# Designing a minibinder against Imm1

The target is the immunity protein Imm1 from Micromonospora, or possibly one domain of it.

Target sequence: MNAPLQAWIGDTCTIVAGPADLDAVLDRVPSNGMSLVSEDGVQTLFVNLAGHQSGLTWEDATDILLSWGPLPPGAPPGQTFDDAEDAFADPWFAARNAEPFEISEDVARQAAHEFLRTGLRPTIVQWVEKP

The starting design is a helical minibinder of 78 residues: SEMEEIAKKYPEAAKEMTEAIKKIAKEAKDFMDALMRFREKFDEVVREIKEESDITKEEIKTFWALSSKIFLAAMAKR

Computed backbone of the complex, before any changes:
């Protein structure tokens, strides 16, 4: 059980205390996205939902990370690449014949729920440091 | 508190961040725009601190936490 999140859409803040609150705001994510901010403000998960072309951005004191793809079996949780060249070179990327930076809406929603549940950066996706 | 101590140690940086946050809250189009400007300014201020001191990663995290608290408070008021 973790502290509530702030869901920012435009200039409007909605408090997200539980999974039902989170689903409600996720159902209303506009085309330009939504920011989920930790109670203390130090962590932000930006959520863009666009079907198969969904994506996430994570920001904290030291890192700005872009979701690269769903976490493959056997990869370390929250696997992070220093840059896109490392991510393109990863054998799993080539093997799954994937598009870069695209995750499913379901994966994006699951990641948002992970953030609410744990208060930590989602582990179910691969990440790339933003250039 | 750690936040009070970091503001005492880097008083010009704390003042610069507070003034920038006020301007960002006044001028930003929406939260996403405000956050982007906030990050850019934070990175600039940290770079300036590093030119004059050996600020640690722990101190940077504390300064981010302080700045984020001020930022969210300012955004809540708009």
């Amino acid at each position: 059980m973790n502290a509530p999140l702030q869901a920012w859409i435009g200039d409007t803040c909605t408090i997200v205390a539980g999974p039902a609150d989170l689903d409600a705001v996720l159902d209303r994510v506009p085309s330009n996205g939504m920011s989920l901010v930790s109670e203390d403000g130090v962590q932000t998960l930006f959520v863009n939902l666009a079907g198969h072309q969904s994506g996430l951005t994570w920001e904290d004191a030291t890192d700005i990370l872009l979701s690269w793809g769903p976490l493959p079996p056997g990869a370390p949780p929250g696997q992070t690449f220093d840059d896109a060249e490392d991510a393109f070179a990863d054998p799993w990327f080539a093997a799954r014949n994937a598009e870069p930076f695209e995750i499913s809406e379901d994966v994006a929603r699951q990641a948002a729920h992970e953030f609410l549940r744990t208060g930590l950066r989602p582990t179910i996706v691969q990440w790339v440091e933003k250039p | 508190s750690e936040m009070e101590e970091i503001a005492k140690k880097y008083p010009e940086a704390a003042k610069e961040m507070t003034e920038a946050i006020k301007k960002i809250a006044k001028e930003a189009k929406d939260f996403m725009d405000a956050l982007m400007r906030f990050r850019e300014k934070f990175d600039e201020v940290v770079r300036e601190i590093k030119e004059e001191s050996d600020i640690t990663k722990e101190e940077i995290k504390t300064f981010w936490a302080l700045s984020s608290k001020i930022f969210l408070a300012a955004m809540a008021k708009r």

The site spans target strands carrying W8, V37, T44, F46 and E59, and loops around G10, G41 and A61. Every structure here is predicted, and every verdict on binding is computed from those models rather than measured. Each candidate is made from, and compared with, the best design so far, called the template.

## Helix 3 and the loop before it

What do D30A and R39K do together? The binder's D30 rests against target G10. Its R39 forms a salt bridge with target E59, lies against I64 and hydrogen-bonds to the backbone of D60 and A61.

The pair is predicted to impair binding severely, and no reliable complex emerges. Lysine keeps the charge, but probably cannot reproduce the spread of hydrogen bonds from arginine's guanidinium group. D30A may also contribute.

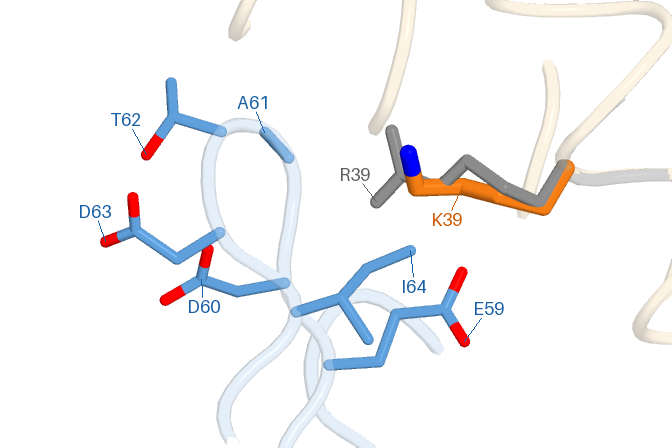
R39K overlaid on the template's pose near target E59, D60 and A61, with the old side chain gray, the new one orange and target residues blue. In every panel, a dashed line is a polar contact in that particular model; only those that persist from model to model count as bonds in the text.

How about R39Y with L72R? Besides the arginine at target E59, this replaces a helix 4 leucine that touches target V37 and G41.

The candidate ranks far worse, with its placement uncertain. Tyrosine cannot form the salt bridge, and R72 would bring charge to a nonpolar contact, so either could be responsible.

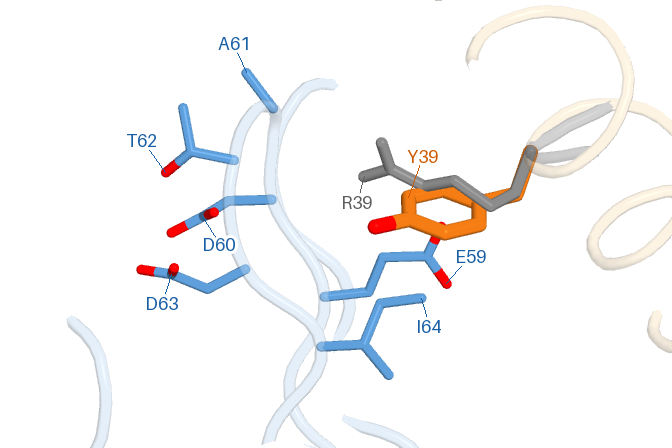
R39Y overlaid on the template's pose near target E59, D60 and A61.

Suppose R39K is paired with D30L, putting leucine beside target G10 while again altering the partner of E59. What follows?

The design is predicted to bind much more weakly and has no dependable pose. Alanine and leucine at 30 fare alike, which casts suspicion on the shared R39K, though both candidates also lose the aspartate.

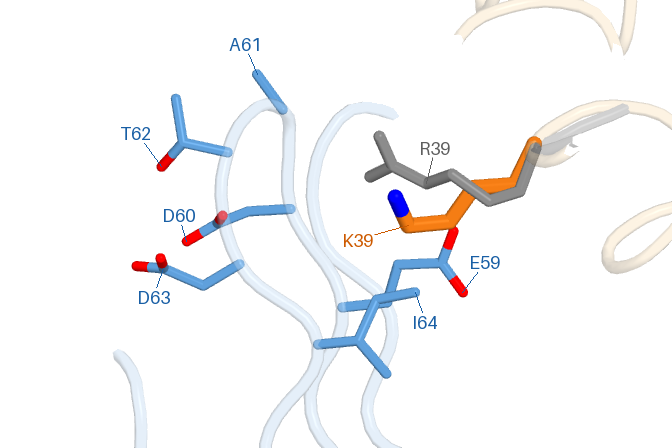
R39K overlaid on the template's pose beside target E59 through I64.

What if D30Q and R39N, again facing target G10 and E59, are joined by F31Y? The binder's F31 sits against target W8, S35 and V37, and its backbone hydrogen-bonds to that of G10.

These mutations are expected to reduce affinity sharply, leaving the binding mode unresolved. Asparagine is short and neutral, and tyrosine's hydroxyl may suit the largely nonpolar patch poorly.

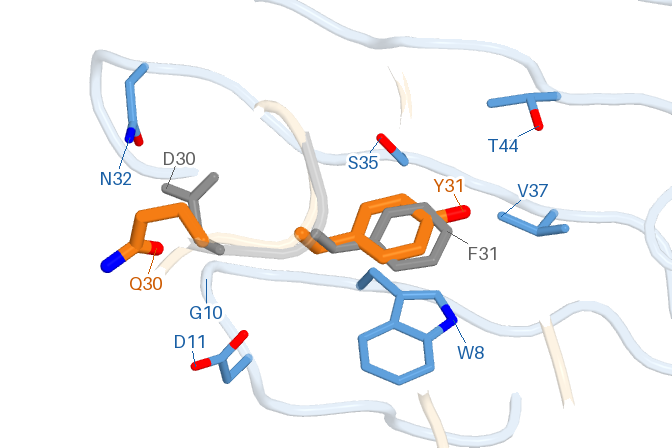
F31Y and D30Q overlaid on the template's pose near target W8, G10, S35 and V37.

## Helix 4 and the outer surface

How does the binder respond to K61M, A65L and A76T? Its K61 leans on target A61, while its alanines 65 and 76 only graze target V42 and W8, respectively.

The combination is expected to hurt a great deal, and the model finds no convincing arrangement. Losing a positive charge near an acidic loop might matter, but such modest contacts leave the cause unclear.

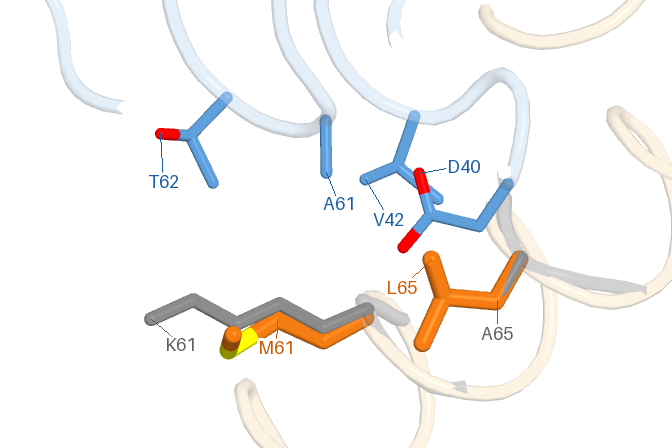
K61M and A65L overlaid on the template's pose near target D40, V42 and A61.

What happens with K23E, I55M and K69A, in helix 2, a loop and helix 4? None of the original residues touches the target consistently.

The candidate ranks much worse and cannot be placed reliably. Contacts do not explain this. The binder's fold may suffer, or losing lysines may disfavor an acidic site.

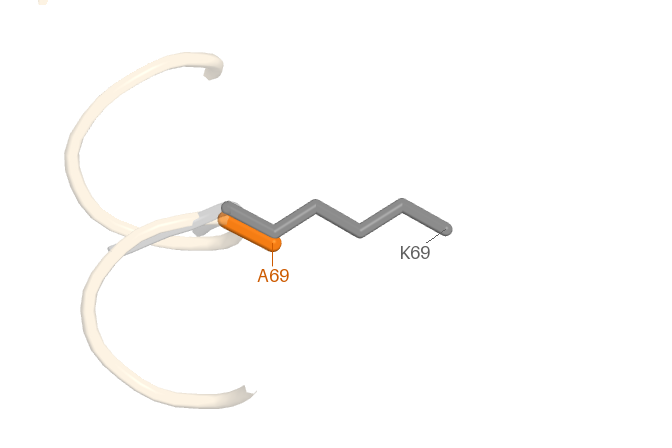
K69A overlaid on the template's pose, with no target residue close enough to show.

Now consider S68Y and R78E. The binder's S68 nestles against target G41 and hydrogen-bonds to its backbone, while R78 pairs with target D11. What is the effect?

Binding is predicted to be greatly impaired, with no trustworthy pose. Tyrosine is probably too bulky for so close an approach, and glutamate would face a like charge.

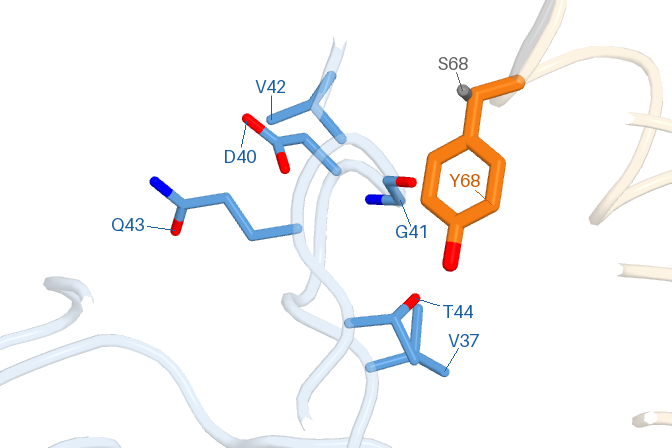
S68Y overlaid on the template's pose near target D40, G41 and V42.

## Around target T44 and E59

What comes of L35R and A65R? The binder's L35 lies against target T44, and A65 just brushes target V42.

The pair is expected to enhance affinity greatly and becomes the template. R35 hydrogen-bonds to target T44 and forms a salt bridge with E59, while R65 settles against V42. Arginine appears to reach polar partners that leucine cannot use, though the mutations' separate shares are unknown.

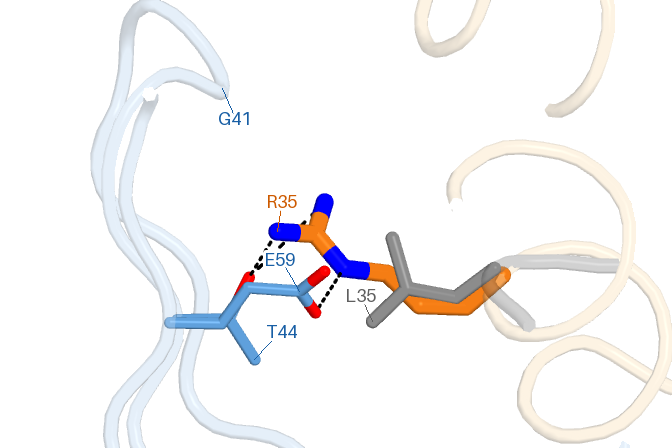
L35R with target G41, T44 and E59.

With R35 and R65 in place, how do M32K, R39A and R78I fare? The original residues meet target F46, the E59 region and D11, respectively.

The candidate is predicted to bind far more weakly, without a credible complex. Salt bridges are forfeited and a charge replaces methionine beside an aromatic ring, all plausible costs.

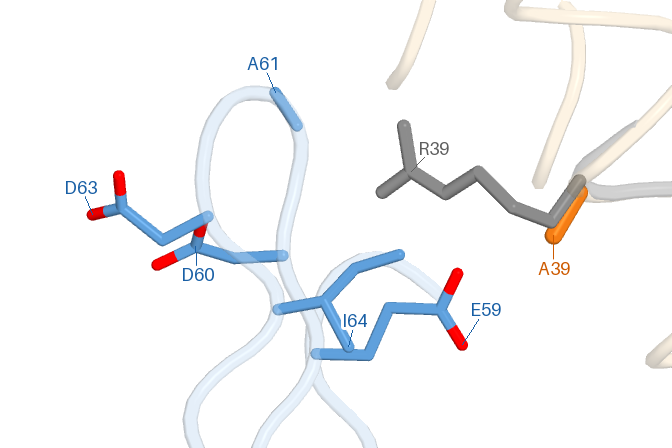
R39A overlaid on the template's pose near target E59, D60 and A61.

What about F31K with R35L? These replace the binder's ring against target W8, S35 and V37, and its arginine linking target T44 and E59.

This ranks far worse, and its pose is uncertain. Restoring leucine removes the new polar bonds, but the starting design docks with leucine there, so the lost ring is also a likely cause.

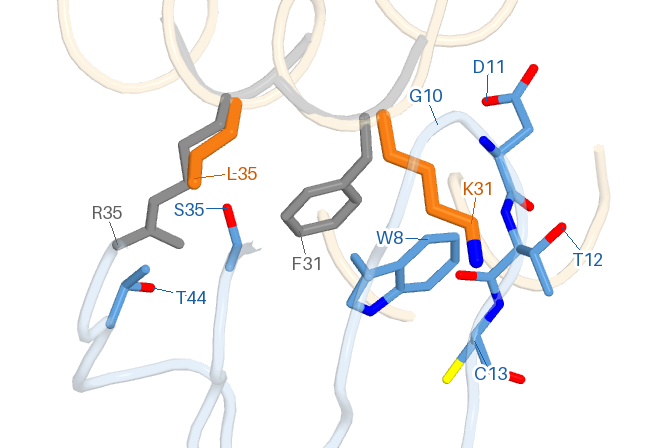
F31K and R35L overlaid on the template's pose near target W8, S35 and T44.

## The periphery of helices 3 and 4

Do E51K and T62I matter? Neither binder position has a lasting contact with the target.

The candidate ranks about the same, so the template stays. The new side chains also remain clear of the target, which probably explains the tolerance.

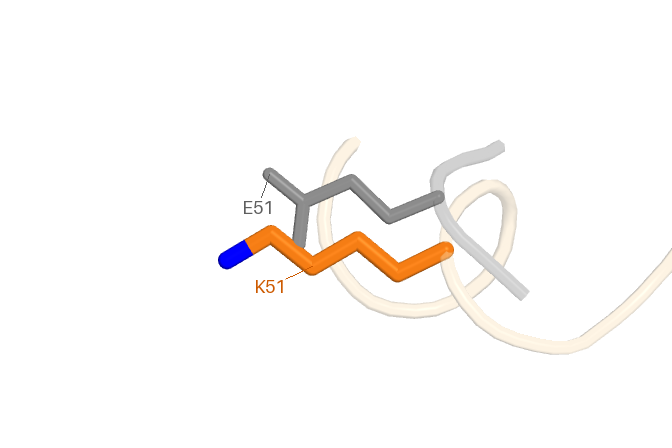
E51K, with no target residue close enough to show.

## Across the strands and loops

What results from D30Q, R39H and S68T? The old residues engage target G10, the E59 region and G41, respectively.

They are expected to hurt substantially, and no binding mode is well supported. Histidine is shorter than arginine and mostly neutral, while threonine's extra methyl may crowd target G41.

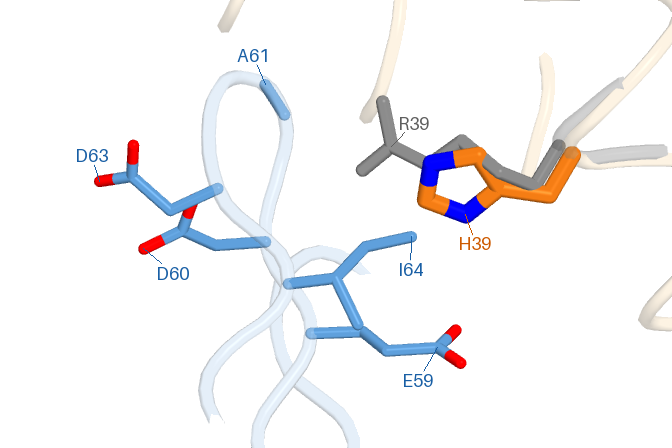
R39H with target E59, D60, A61 and I64.

How does R35Q behave alongside M75G? The binder's R35 bonds to target T44 and E59, and M75 covers part of target W8.

Affinity is expected to be much reduced, and the complex is poorly defined. Glutamine cannot make a salt bridge. Glycine gives up the tryptophan contact and may loosen the helix.

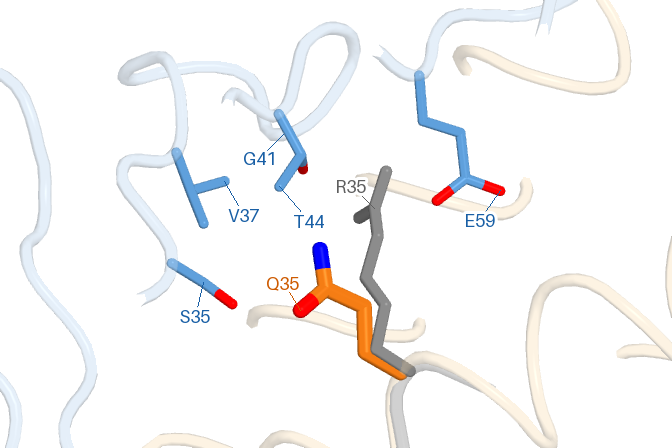
R35Q overlaid on the template's pose near target G41, T44 and E59.

Both binder arginines, 35 and 39, pair with target E59. What if they change through R35K and R39E?

The design is predicted to bind much more weakly, although it still docks. K35 keeps the salt bridge but loses the hydrogen bond to target T44. The binder's E39 lies against target E59, like charge beside like, without arginine's backbone bonds. Binder W64 gains contact with E59, apparently too little to offset those losses and the likely repulsion.

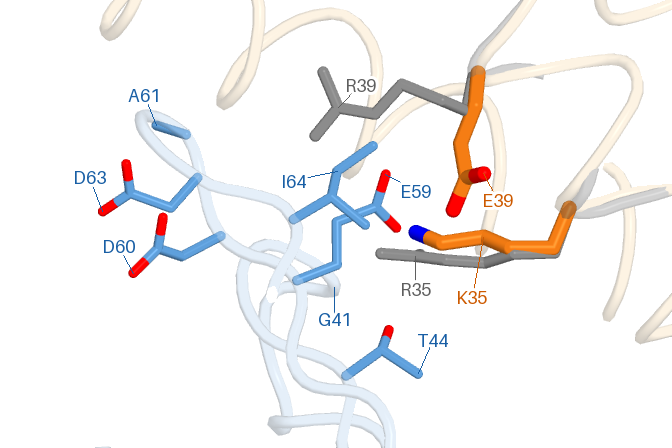
R39E and R35K with target T44, E59, D60 and A61.

Next come R35Q, K61E and L72V, at residues touching target T44 and E59, A61, and V37 and G41, respectively. Where does this candidate land?

It ranks far worse, with no reliable placement. Beyond the lost salt bridge, glutamate may be repelled near target D60, and valine may fall short of V37.

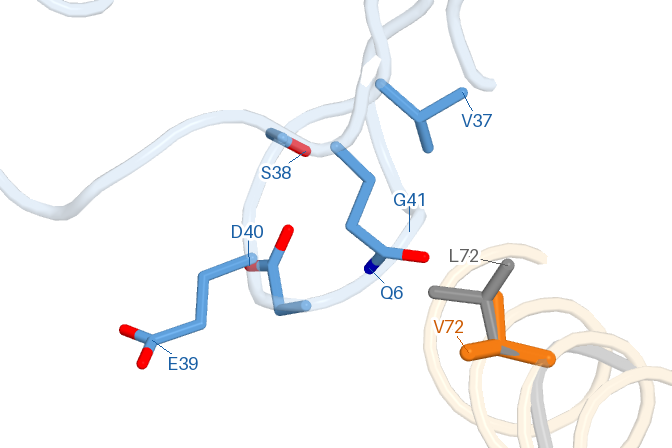
L72V overlaid on the template's pose near target V37 and G41.

## The ends of helix 4

What do K57E, A73E and A76Q bring? In the template, none of these binder residues holds a steady target contact.

The set is predicted to improve binding and becomes the template. Q76 hydrogen-bonds to target Q6 and lies against W8, E57 skims target T62, and E73 makes no lasting contact. Glutamine's reach is the likeliest explanation, though it is not tested alone.

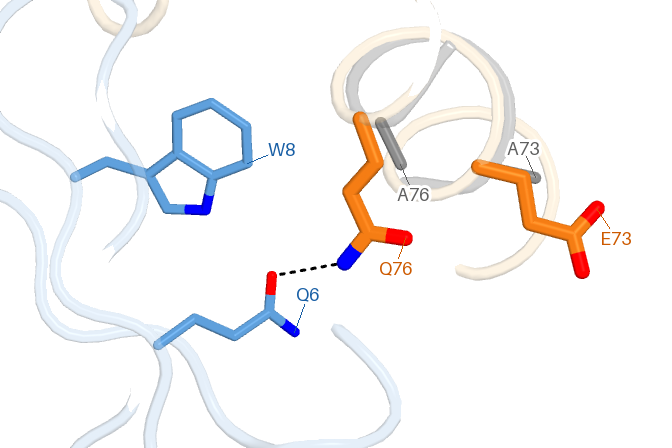
A76Q and A73E with target Q6 and W8.

## What Imm1 wants from a binder

The best design carries L35R, K57E, A65R, A73E and A76Q. It ranks far better than the start and has a confidently modelled interface, in which R35 also hydrogen-bonds to the backbone of target G41.

Final sequence: SEMEEIAKKYPEAAKEMTEAIKKIAKEAKDFMDARMRFREKFDEVVREIKEESDITEEEIKTFWRLSSKIFLEAMQKR

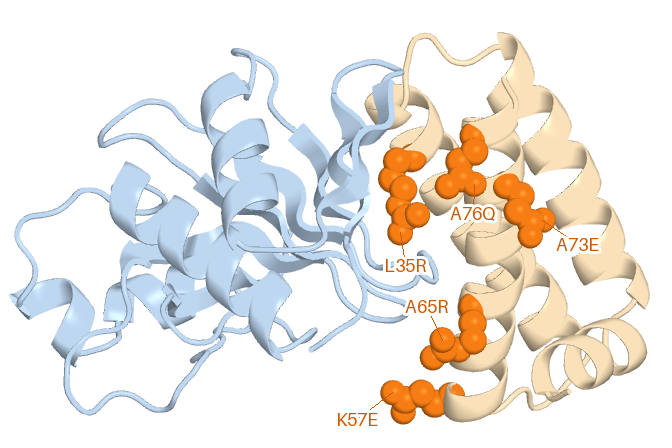
The final complex, with the target pale blue, the binder pale orange and side chains that differ from the start as orange spheres.

The predictions favor arginines at binder positions 35 and 39, converging on target E59 and bonding to nearby polar groups. Around them, they favor nonpolar cover: F31 and M75 on target W8, M32 on F46, L72 on V37, and W64 and R65's long side chain on V42. A small serine at 68 suits target G41, glutamine at 76 reaches Q6, K61 meets A61, and R78 complements D11.

They disfavor replacing either central arginine, putting acids beside the target's carboxylates, charging the nonpolar contacts and adding bulk at 68. Even positions away from the interface are not always free to change. Since every candidate combines mutations, these preferences for individual residues remain inferences.